# Side-chain substitutions in a minibinder against an archaeal MPN domain

The target was the MPN domain-containing protein from a Micrarchaeota archaeon.

Target sequence: MASEFQVYFNETAFNRALGHFSQAAERGLEALGFLLGNVFSFDGSKYVLVEDYVTADNDATAVSVSFSPTAFERLAQELKQKQENVIVGWAHSHPSYGCFLSSTDVRTQTVFFPEDFHFALVCDPVRAESKAFKVRDGRTREVSFAVVRKK

Starting minibinder sequence: SEEEIKKIVEIVKELAGGSDQNDLDAARILLLMLKNMDSSKELKKEIVEYIIELLEKVGDKYKSPEEIEKLAKELEEYFLKN

Folding the sequences together gives this model.
Amino acid sequence: MASEFQVYFNETAFNRALGHFSQAAERGLEALGFLLGNVFSFDGSKYVLVEDYVTADNDATAVSVSFSPTAFERLAQELKQKQENVIVGWAHSHPSYGCFLSSTDVRTQTVFFPEDFHFALVCDPVRAESKAFKVRDGRTREVSFAVVRKK
Amino acid sequence: SEEEIKKIVEIVKELAGGSDQNDLDAARILLLMLKNMDSSKELKKEIVEYIIELLEKVGDKYKSPEEIEKLAKELEEYFLKN
């Protein structure tokens, strides 16, 4: 039986991303980071559990993706420490202008997050809205997600 | 800076050698880094060659040998230029 959602977020990871995005929004900034976790299969379908959100503070000030050397170092260290985790996607914020993937975001997803399990989380911390997206053949598709508490 | 890039490359080499997905994530980190950071042509060449080595090690589980060779040529042209 296929899972009810394609993406499940550990609550702590989701709240870290939202906290980062909300703090950046107070300064009029966008923020971004990497999503780490596990991919599993059930009855021929793949789905994702996001375990961690990894970033460097204040990495972006525009709608384009721009990761700092500090973000890459932290990402590599986290994956080294927990090799069962993989990159499952990325997350960024659109304060006050809604949840969507711009053409630049679609290109970033297509080039750097090309696996069928990869996705993007977009959060508008001002509107208190979050949506998850996948890109296939240059087309965006919203996918459902759930936030779950992990003991 | 090139010192920061070299530090990241050393960490990534420790990540590599786990699962096939760890090798692909190592390659992905290096590709993102090359796209976002400047380095000498010599260091870029070393990084591109290592990315290709990782992709070839994963082999058929990722792409066909022909697709990997094509990707290797594209990476060399894009980052190493002429």
């Amino acid at each position: 039986m296929a899972s009810e959602f394609q993406v499940y977020f550990n609550e702590t990871a989701f709240n870290r991303a939202l906290g980062h995005f909300s703090q950046a929004a107070e300064r009029g900034l966008e923020a971004l980071g990497f999503l780490l976790g596990n991919v599993f299969s059930f009855d021929g379908s793949k789905y994702v559990l996001v375990e961690d959100y990894v970033t460097a503070d204040n990495d972006a000030t525009a709608v384009s993706v721009s990761f700092s050397p500090t973000a890459f170092e932290r990402l590599a260290q986290e994956l080294k420490q927990k090799q069962e985790n993989v990159i499952v996607g990325w997350a960024h914020s659109h304060p006050s202008y809604g949840c969507f993937l711009s053409s630049t975001d679609v290109r970033t997803q297509t080039v750097f997050f090309p696996e069928d399990f990869h996705f993007a989380l977009v959060c508008d911390p001002v509107r208190a809205e979050s949506k998850a997206f996948k890109v296939r053949d240059g087309r965006t598709r919203e996918v459902s997600f759930a936030v779950v508490r992990k003991k | 800076s090139e010192e920061e890039i070299k530090k990241i490359v050393e960490i990534v080499k420790e990540l590599a050698g786990g699962s096939d997905q760890n090798d692909l994530d190592a390659a992905r980190i290096l590709l993102l880094m090359l796209k976002n950071m400047d380095s000498s042509k010599e260091l870029k060449k070393e990084i591109v060659e290592y990315i290709i080595e990782l992709l070839e090690k994963v082999g058929d589980k990722y792409k066909s040998p022909e697709e990997i060779e094509k990707l290797a040529k594209e990476l060399e042209e894009y980052f190493l230029k002429n």

All structures and binding outcomes were computed, and none came from measurement.

## 1. p.Leu15Ile

The substitution p.Leu15Ile, in the binder's first helix, ranked better than the starting design. Leucine had rested against target Leu79, whereas isoleucine also reached Ala76 and Lys80. The two side chains are isomers, so the advantage probably came from shape, with the earlier branch point fitting the target helix more closely. This mutant became the template, the best design so far and the basis for the next substitution.

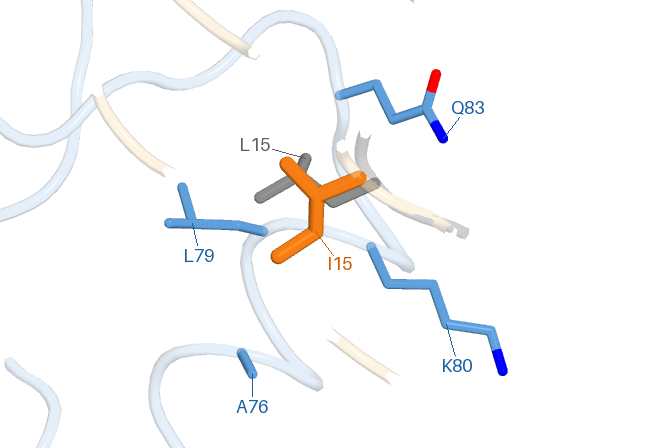
The p.Leu15Ile site, with the old side chain in gray, the new one in orange, and target Ala76, Leu79, Lys80 and Gln83 in blue. The close-ups each come from a single predicted structure, whose polar contacts are dashed; the discussion ignores those that don't recur across predictions.

## 2. p.Tyr62Gln

Predicted binding was weaker with p.Tyr62Gln, in a binder loop. Tyrosine had lain against target Glu115, but glutamine found no lasting partner. The broad, rigid ring may have offered a surface that a flexible amide could not replace. The template kept Tyr62.

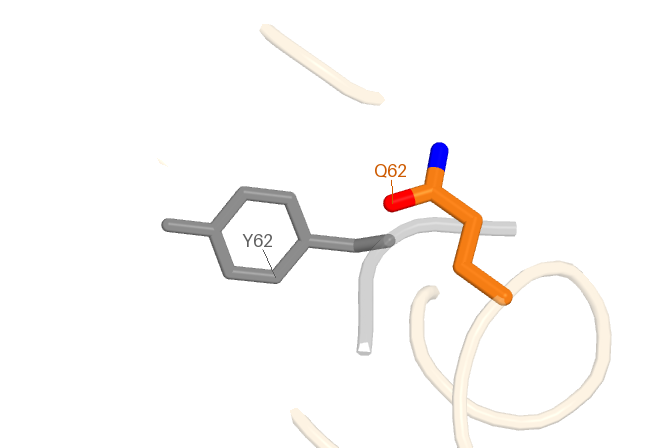
The p.Tyr62Gln site, with the old binder superimposed on the new pose and no target residue near enough to draw.

## 3. p.Leu32Met

In the binder's second helix, p.Leu32Met outperformed the template in silico by a wide margin. Both side chains met target Phe34, Phe72 and Phe112, so a change of partners did not explain the gain. Methionine is unbranched and carries a polarizable sulfur, which plausibly let it settle more snugly among the aromatic rings. The substitution was carried forward.

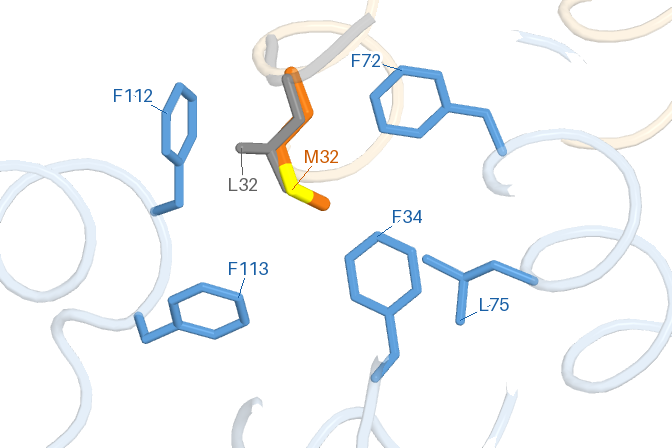
The p.Leu32Met site among target Phe34, Phe72, Leu75, Phe112 and Phe113.

## 4. p.Asp25Asn

The second-helix mutant p.Asp25Asn ranked far worse than the template. Aspartate had touched target Val86 and Ile87 and formed a hydrogen bond to the Ile87 backbone. Asparagine bonded instead to the backbone of target Asn85 and lay against Leu79 and Val86. Packing changed elsewhere too, with binder Ile15 losing target Leu79.

A carboxylate is a strong hydrogen-bond acceptor, and exchanging it for a neutral amide probably loosened an anchor. Asp25 was retained.

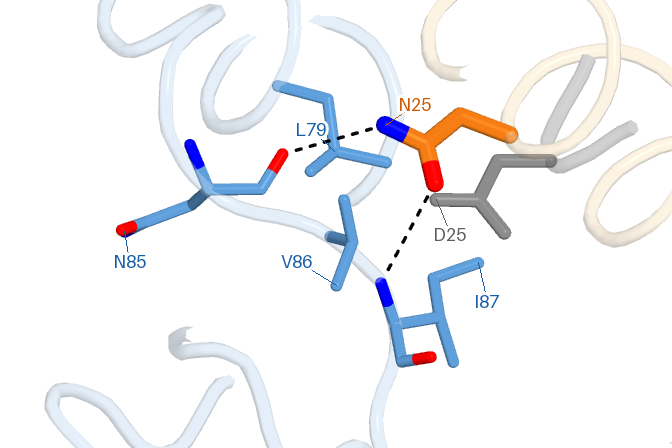
The p.Asp25Asn site beside target Leu79, Asn85, Val86 and Ile87.

## 5. p.Glu4Lys

The charge reversal p.Glu4Lys, early in the first helix, left the ranking essentially unchanged. Glutamate had only grazed target Pro69, while lysine packed against it and formed a salt bridge with target Glu73. Binder Ile8, however, lost contact with target Pro69 and Phe72, which may have cancelled any benefit. The substitution was not adopted.

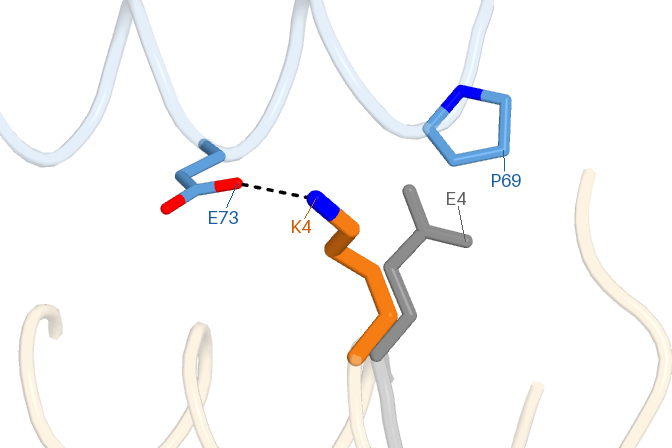
The p.Glu4Lys site with target Pro69 and Glu73.

## 6. p.Glu14Leu

Further along the first helix, p.Glu14Leu was predicted to diminish binding. Leucine preserved the packing against target Lys80 and the backbone hydrogen bond to target Gln83, but it could not form glutamate's salt bridge with Lys80. That charge pair seemed to matter more than a new contact between binder Asn36 and target Phe67. The template kept Glu14.

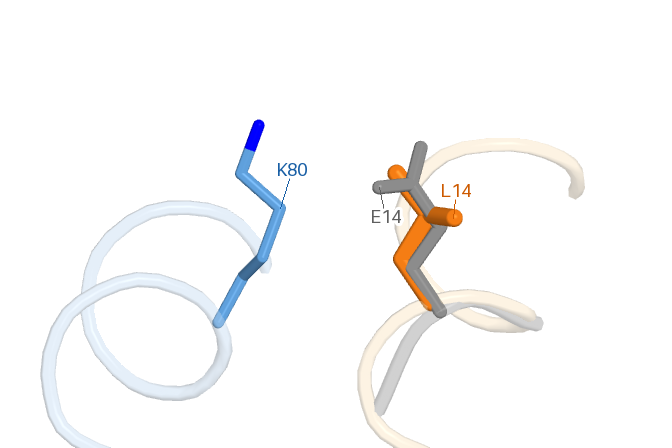
The p.Glu14Leu site next to target Lys80.

## 7. p.Gln21Met

With p.Gln21Met, near the start of the second helix, predicted binding stayed about the same. Methionine maintained glutamine's contact with target Val86 and added Phe117, while binder Ile8 parted from target Pro69. Extra nonpolar contact at this end of the helix apparently brought no net benefit, and the template was left as it was.

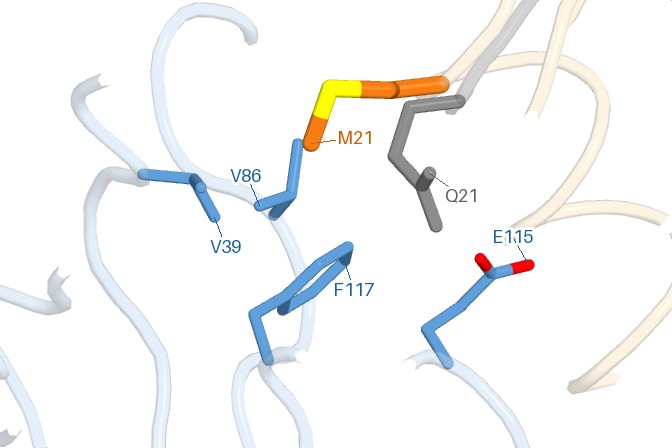
The p.Gln21Met site with target Val39, Val86, Glu115 and Phe117.

## 8. p.Asn36Tyr

The mutant p.Asn36Tyr, altered at the end of the second helix, was expected to be a stronger binder. Asparagine had reached only target Phe72, whereas tyrosine spanned Phe67, Phe72 and Phe112. A large aromatic face probably complemented this cluster of rings better than a small polar amide did. Tyr36 joined Ile15 and Met32 in the template.

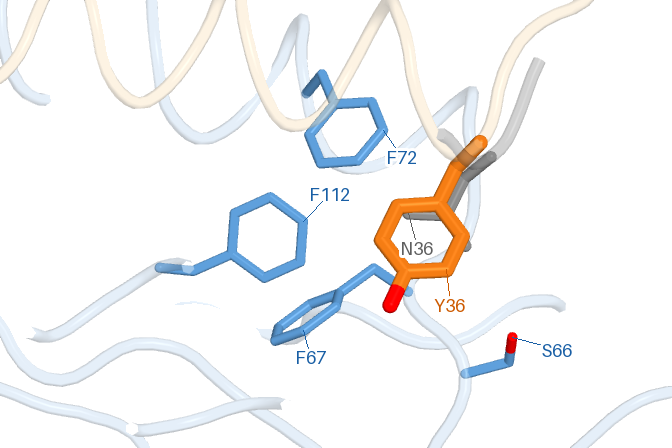
The p.Asn36Tyr site with target Ser66, Phe67, Phe72 and Phe112.

## 9. p.Lys35Tyr

At the neighboring binder position, p.Lys35Tyr was predicted to boost binding. Lysine had leaned on target Phe112, and tyrosine covered both Phe112 and Val111. A hydrogen bond also appeared between binder Gln21 and target Glu115. The nonpolar patch formed by Val111 and Phe112 presumably suited a ring better than a charged chain. This mutant became the new template.

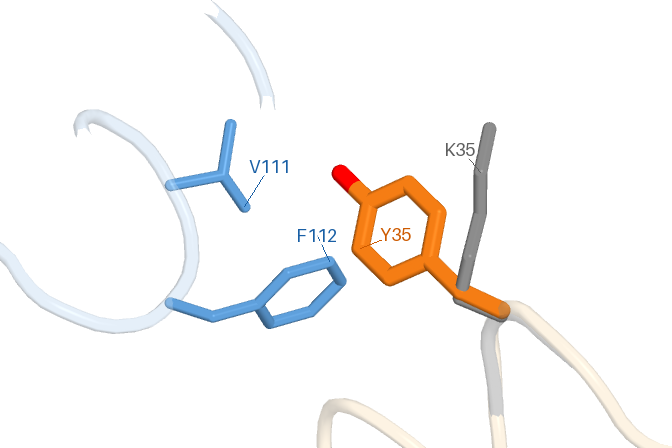
The p.Lys35Tyr site against target Val111 and Phe112.

## 10. p.Leu31Phe

One turn earlier in the second helix, p.Leu31Phe severely underperformed in silico. Leucine had contacted target Phe112, and phenylalanine added the target's Leu32 and Thr108, but the binder shifted as a whole. Its first helix gained contacts with target Phe67 and Pro69, while binder Lys7 and Ile8 lost their packing against target Glu73 and binder Ile11 left target Ala76. The ring was probably too bulky for the original pose, and the template kept Leu31.

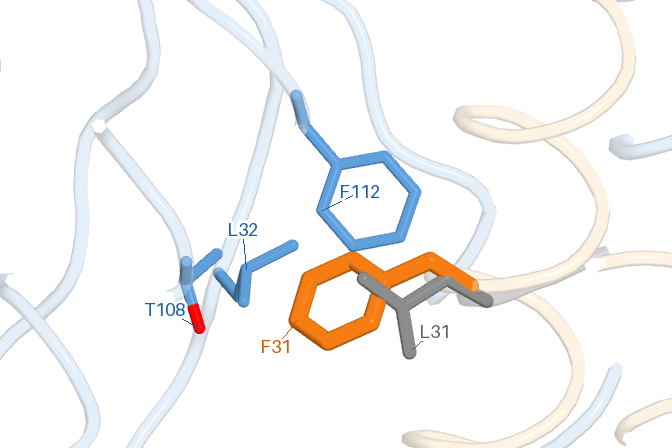
The p.Leu31Phe site with target Leu32, Thr108 and Phe112, the old binder overlaid on the new pose.

## 11. p.Asp25Asn

Repeated on the template that now held Tyr35 and Tyr36, p.Asp25Asn again ranked far worse. This time asparagine touched only target Leu79, giving up the packing against Val86 and Ile87 and the bond to the Ile87 backbone. Hydrogen bonds from binder Glu14 to target Gln83 and from binder Gln21 to target Glu115 also disappeared. Both asparagine mutants lacked the Ile87 bond, which strengthened the case for aspartate as an anchor. Asp25 stayed.

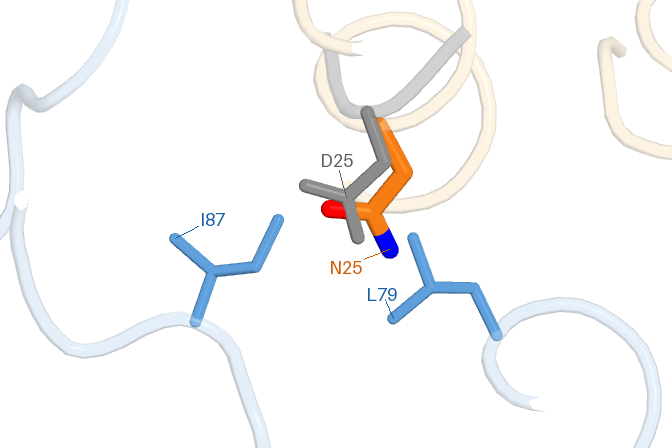
The p.Asp25Asn site with target Leu79 and Ile87, the old binder superimposed on the new pose.

## 12. p.Tyr36Glu

Predicted binding was much weaker after p.Tyr36Glu. Where tyrosine had engaged target Phe67, Phe72 and Phe112, glutamate held no stable contact, and the binder moved on the target. Burying a carboxylate among nonpolar rings would strip away its water without supplying a countercharge, a likely reason for the disengagement. The template retained Tyr36.

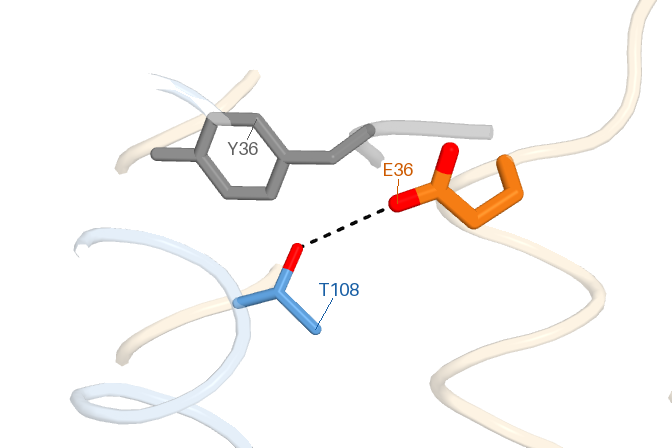
The p.Tyr36Glu site with target Thr108, the old binder overlaid on the new pose.

## 13. p.Leu31Ser

The p.Leu31Ser mutant ranked worse and was set aside. Serine scarcely reached target Phe112, which leucine had packed against, and among other changes binder Tyr35 lost target Val111. Taken with the phenylalanine mutant, this suggested that position 31 needed enough nonpolar bulk to meet Phe112, but not so much that it displaced the binder.

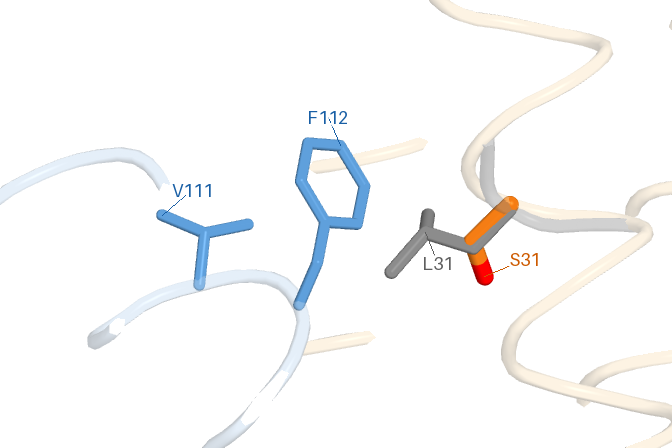
The p.Leu31Ser site near target Val111 and Phe112.

## 14. p.Arg28Pro

Midway along the second helix, p.Arg28Pro was predicted to diminish binding sharply. Arginine had lain against target Phe112, hydrogen-bonded to its backbone and formed a salt bridge with target Glu115. The mutant could not be placed reliably on the target. Proline lacks arginine's charge and hydrogen-bond donors and tends to break helices, so lost interactions and a distorted backbone may both have contributed. Arg28 was kept.

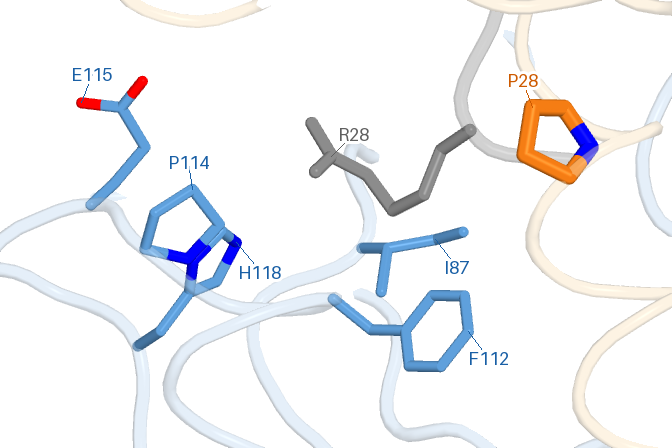
The p.Arg28Pro site with target Ile87, Phe112, Pro114, Glu115 and His118.

## 15. p.Ile29Ala

Shortening the next binder residue with p.Ile29Ala gave a mutant that ranked far worse. Isoleucine had sat against target Leu75 and Ala76, whereas alanine met target Phe34 in an altered pose. Binder Lys7 and Ile8 both lost target Glu73, and the Lys7 salt bridge went with it. The binder may have moved to compensate for the missing hydrophobic volume. The template was unchanged.

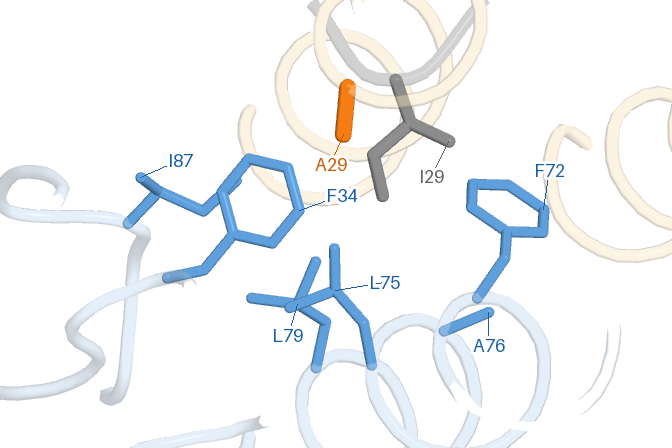
The p.Ile29Ala site among target Phe34, Phe72, Leu75, Ala76, Leu79 and Ile87.

## 16. p.Met33Tyr

The second-helix mutant p.Met33Tyr was expected to be a much weaker binder. Methionine and tyrosine both contacted target Phe72, so the contacts left the result unexplained. A rigid ring with a polar hydroxyl may simply have fitted poorly where a pliable chain had been. Met33 remained in the template.

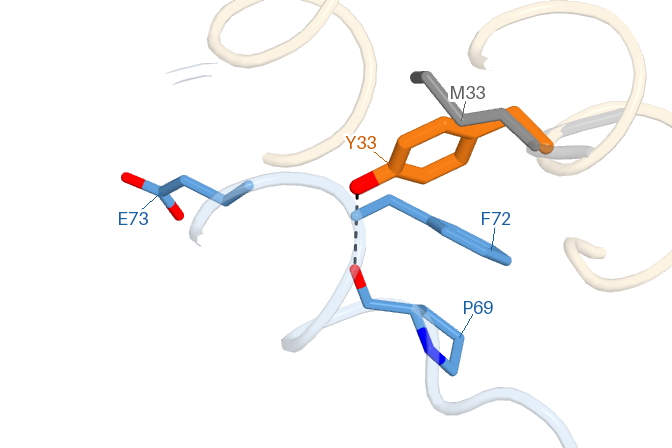
The p.Met33Tyr site with target Pro69, Phe72 and Glu73.

## 17. p.Ile29Thr

In silico, p.Ile29Thr greatly underperformed the template. Isoleucine had packed against target Leu75 and Ala76, but no dependable pose emerged with threonine. Threonine shares isoleucine's branching yet is smaller and polar. Together with the alanine mutant, it pointed to hydrophobic bulk as the requirement here, and Ile29 was retained.

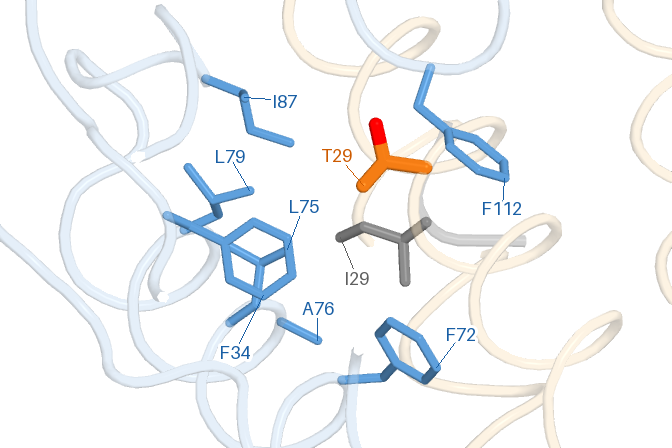
The p.Ile29Thr mutant laid onto the template's pose, with target Phe34, Phe72, Leu75, Ala76, Leu79, Ile87 and Phe112.

## 18. p.Tyr36Leu

The substitution p.Tyr36Leu weakened predicted binding. Leucine still touched target Phe67, Phe72 and Phe112. Elsewhere, binder Arg28 gained contacts with target Pro114 and His118, but binder Gln21 lost its bond to target Glu115 and binder Ile29 left target Ala76. Reaching the same partners was evidently not enough, perhaps because a flat ring paired with them more closely. The template kept Tyr36.

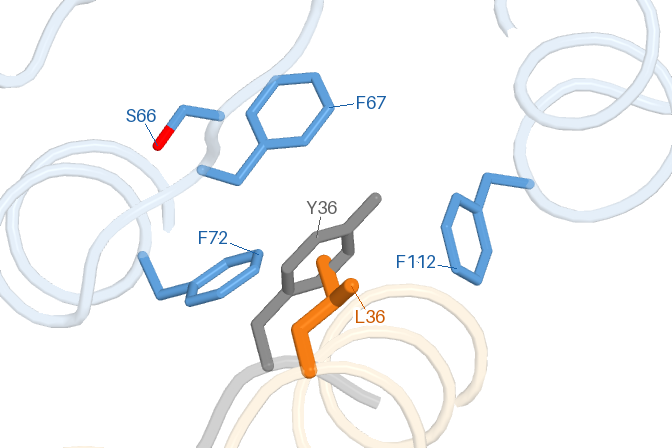
The p.Tyr36Leu site with target Ser66, Phe67, Phe72 and Phe112.

## 19. p.Ile8His

In the first helix, p.Ile8His ranked worse than the template. Isoleucine had lain against target Phe72 and Glu73. Histidine exchanged Phe72 for Pro69 and formed a hydrogen bond to Glu73, while binder Lys7 lost its salt bridge to that glutamate and binder Ile11 lost target Ala76. The new bond apparently did not repay these losses, and the substitution was not kept.

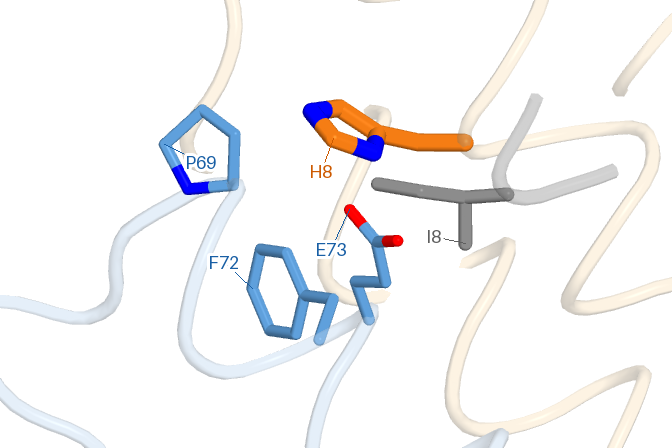
The p.Ile8His site with target Pro69, Phe72 and Glu73.

## The resulting design and the target's preferences

The best design overall was the mutant from trial 9, which combined p.Leu15Ile, p.Leu32Met, p.Lys35Tyr and p.Asn36Tyr. It ranked far better than the starting design, and its interface was predicted with confidence.

Final sequence: SEEEIKKIVEIVKEIAGGSDQNDLDAARILLMMLYYMDSSKELKKEIVEYIIELLEKVGDKYKSPEEIEKLAKELEEYFLKN

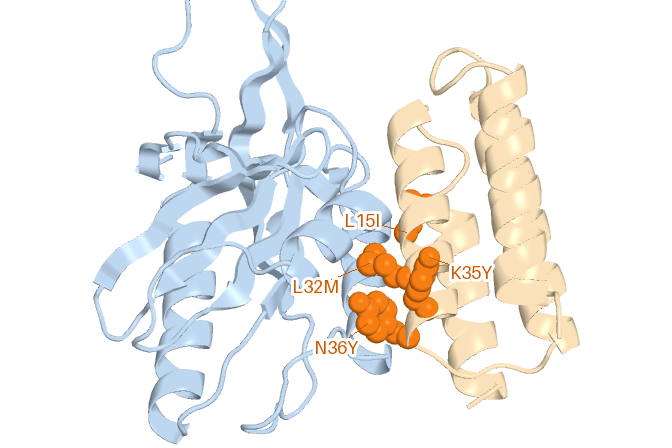
The whole final complex, with the target in pale blue, the binder in pale orange and the side chains that differ from the start as orange spheres.

The predictions favored a second helix that covered the target's Phe34, Phe67, Phe72 and Phe112 with well-matched side chains: flexible methionines at binder positions 32 and 33, tyrosines at 35 and 36, and a medium-sized leucine at 31. Isoleucine was preferred at binder positions 8, 15 and 29, along the target helix running from Phe72 to Lys80.

Around this nonpolar center, the models favored specific polar partners. Binder Asp25 bonded to the backbone of target Ile87, binder Arg28 engaged the target's Phe112 backbone and Glu115, and binder Glu14 paired with target Lys80. Tyrosine was also preferred to glutamine at binder loop position 62, whereas positions 4 and 21 each tolerated the one alternative tried.

The predictions argued most strongly against neutralizing binder Asp25, introducing proline at 28, shrinking Ile29, placing aromatic rings at 31 or 33, and putting an acidic side chain at 36. Added contacts were no guarantee of a better rank, especially when they came at the expense of the first helix's hold on the target.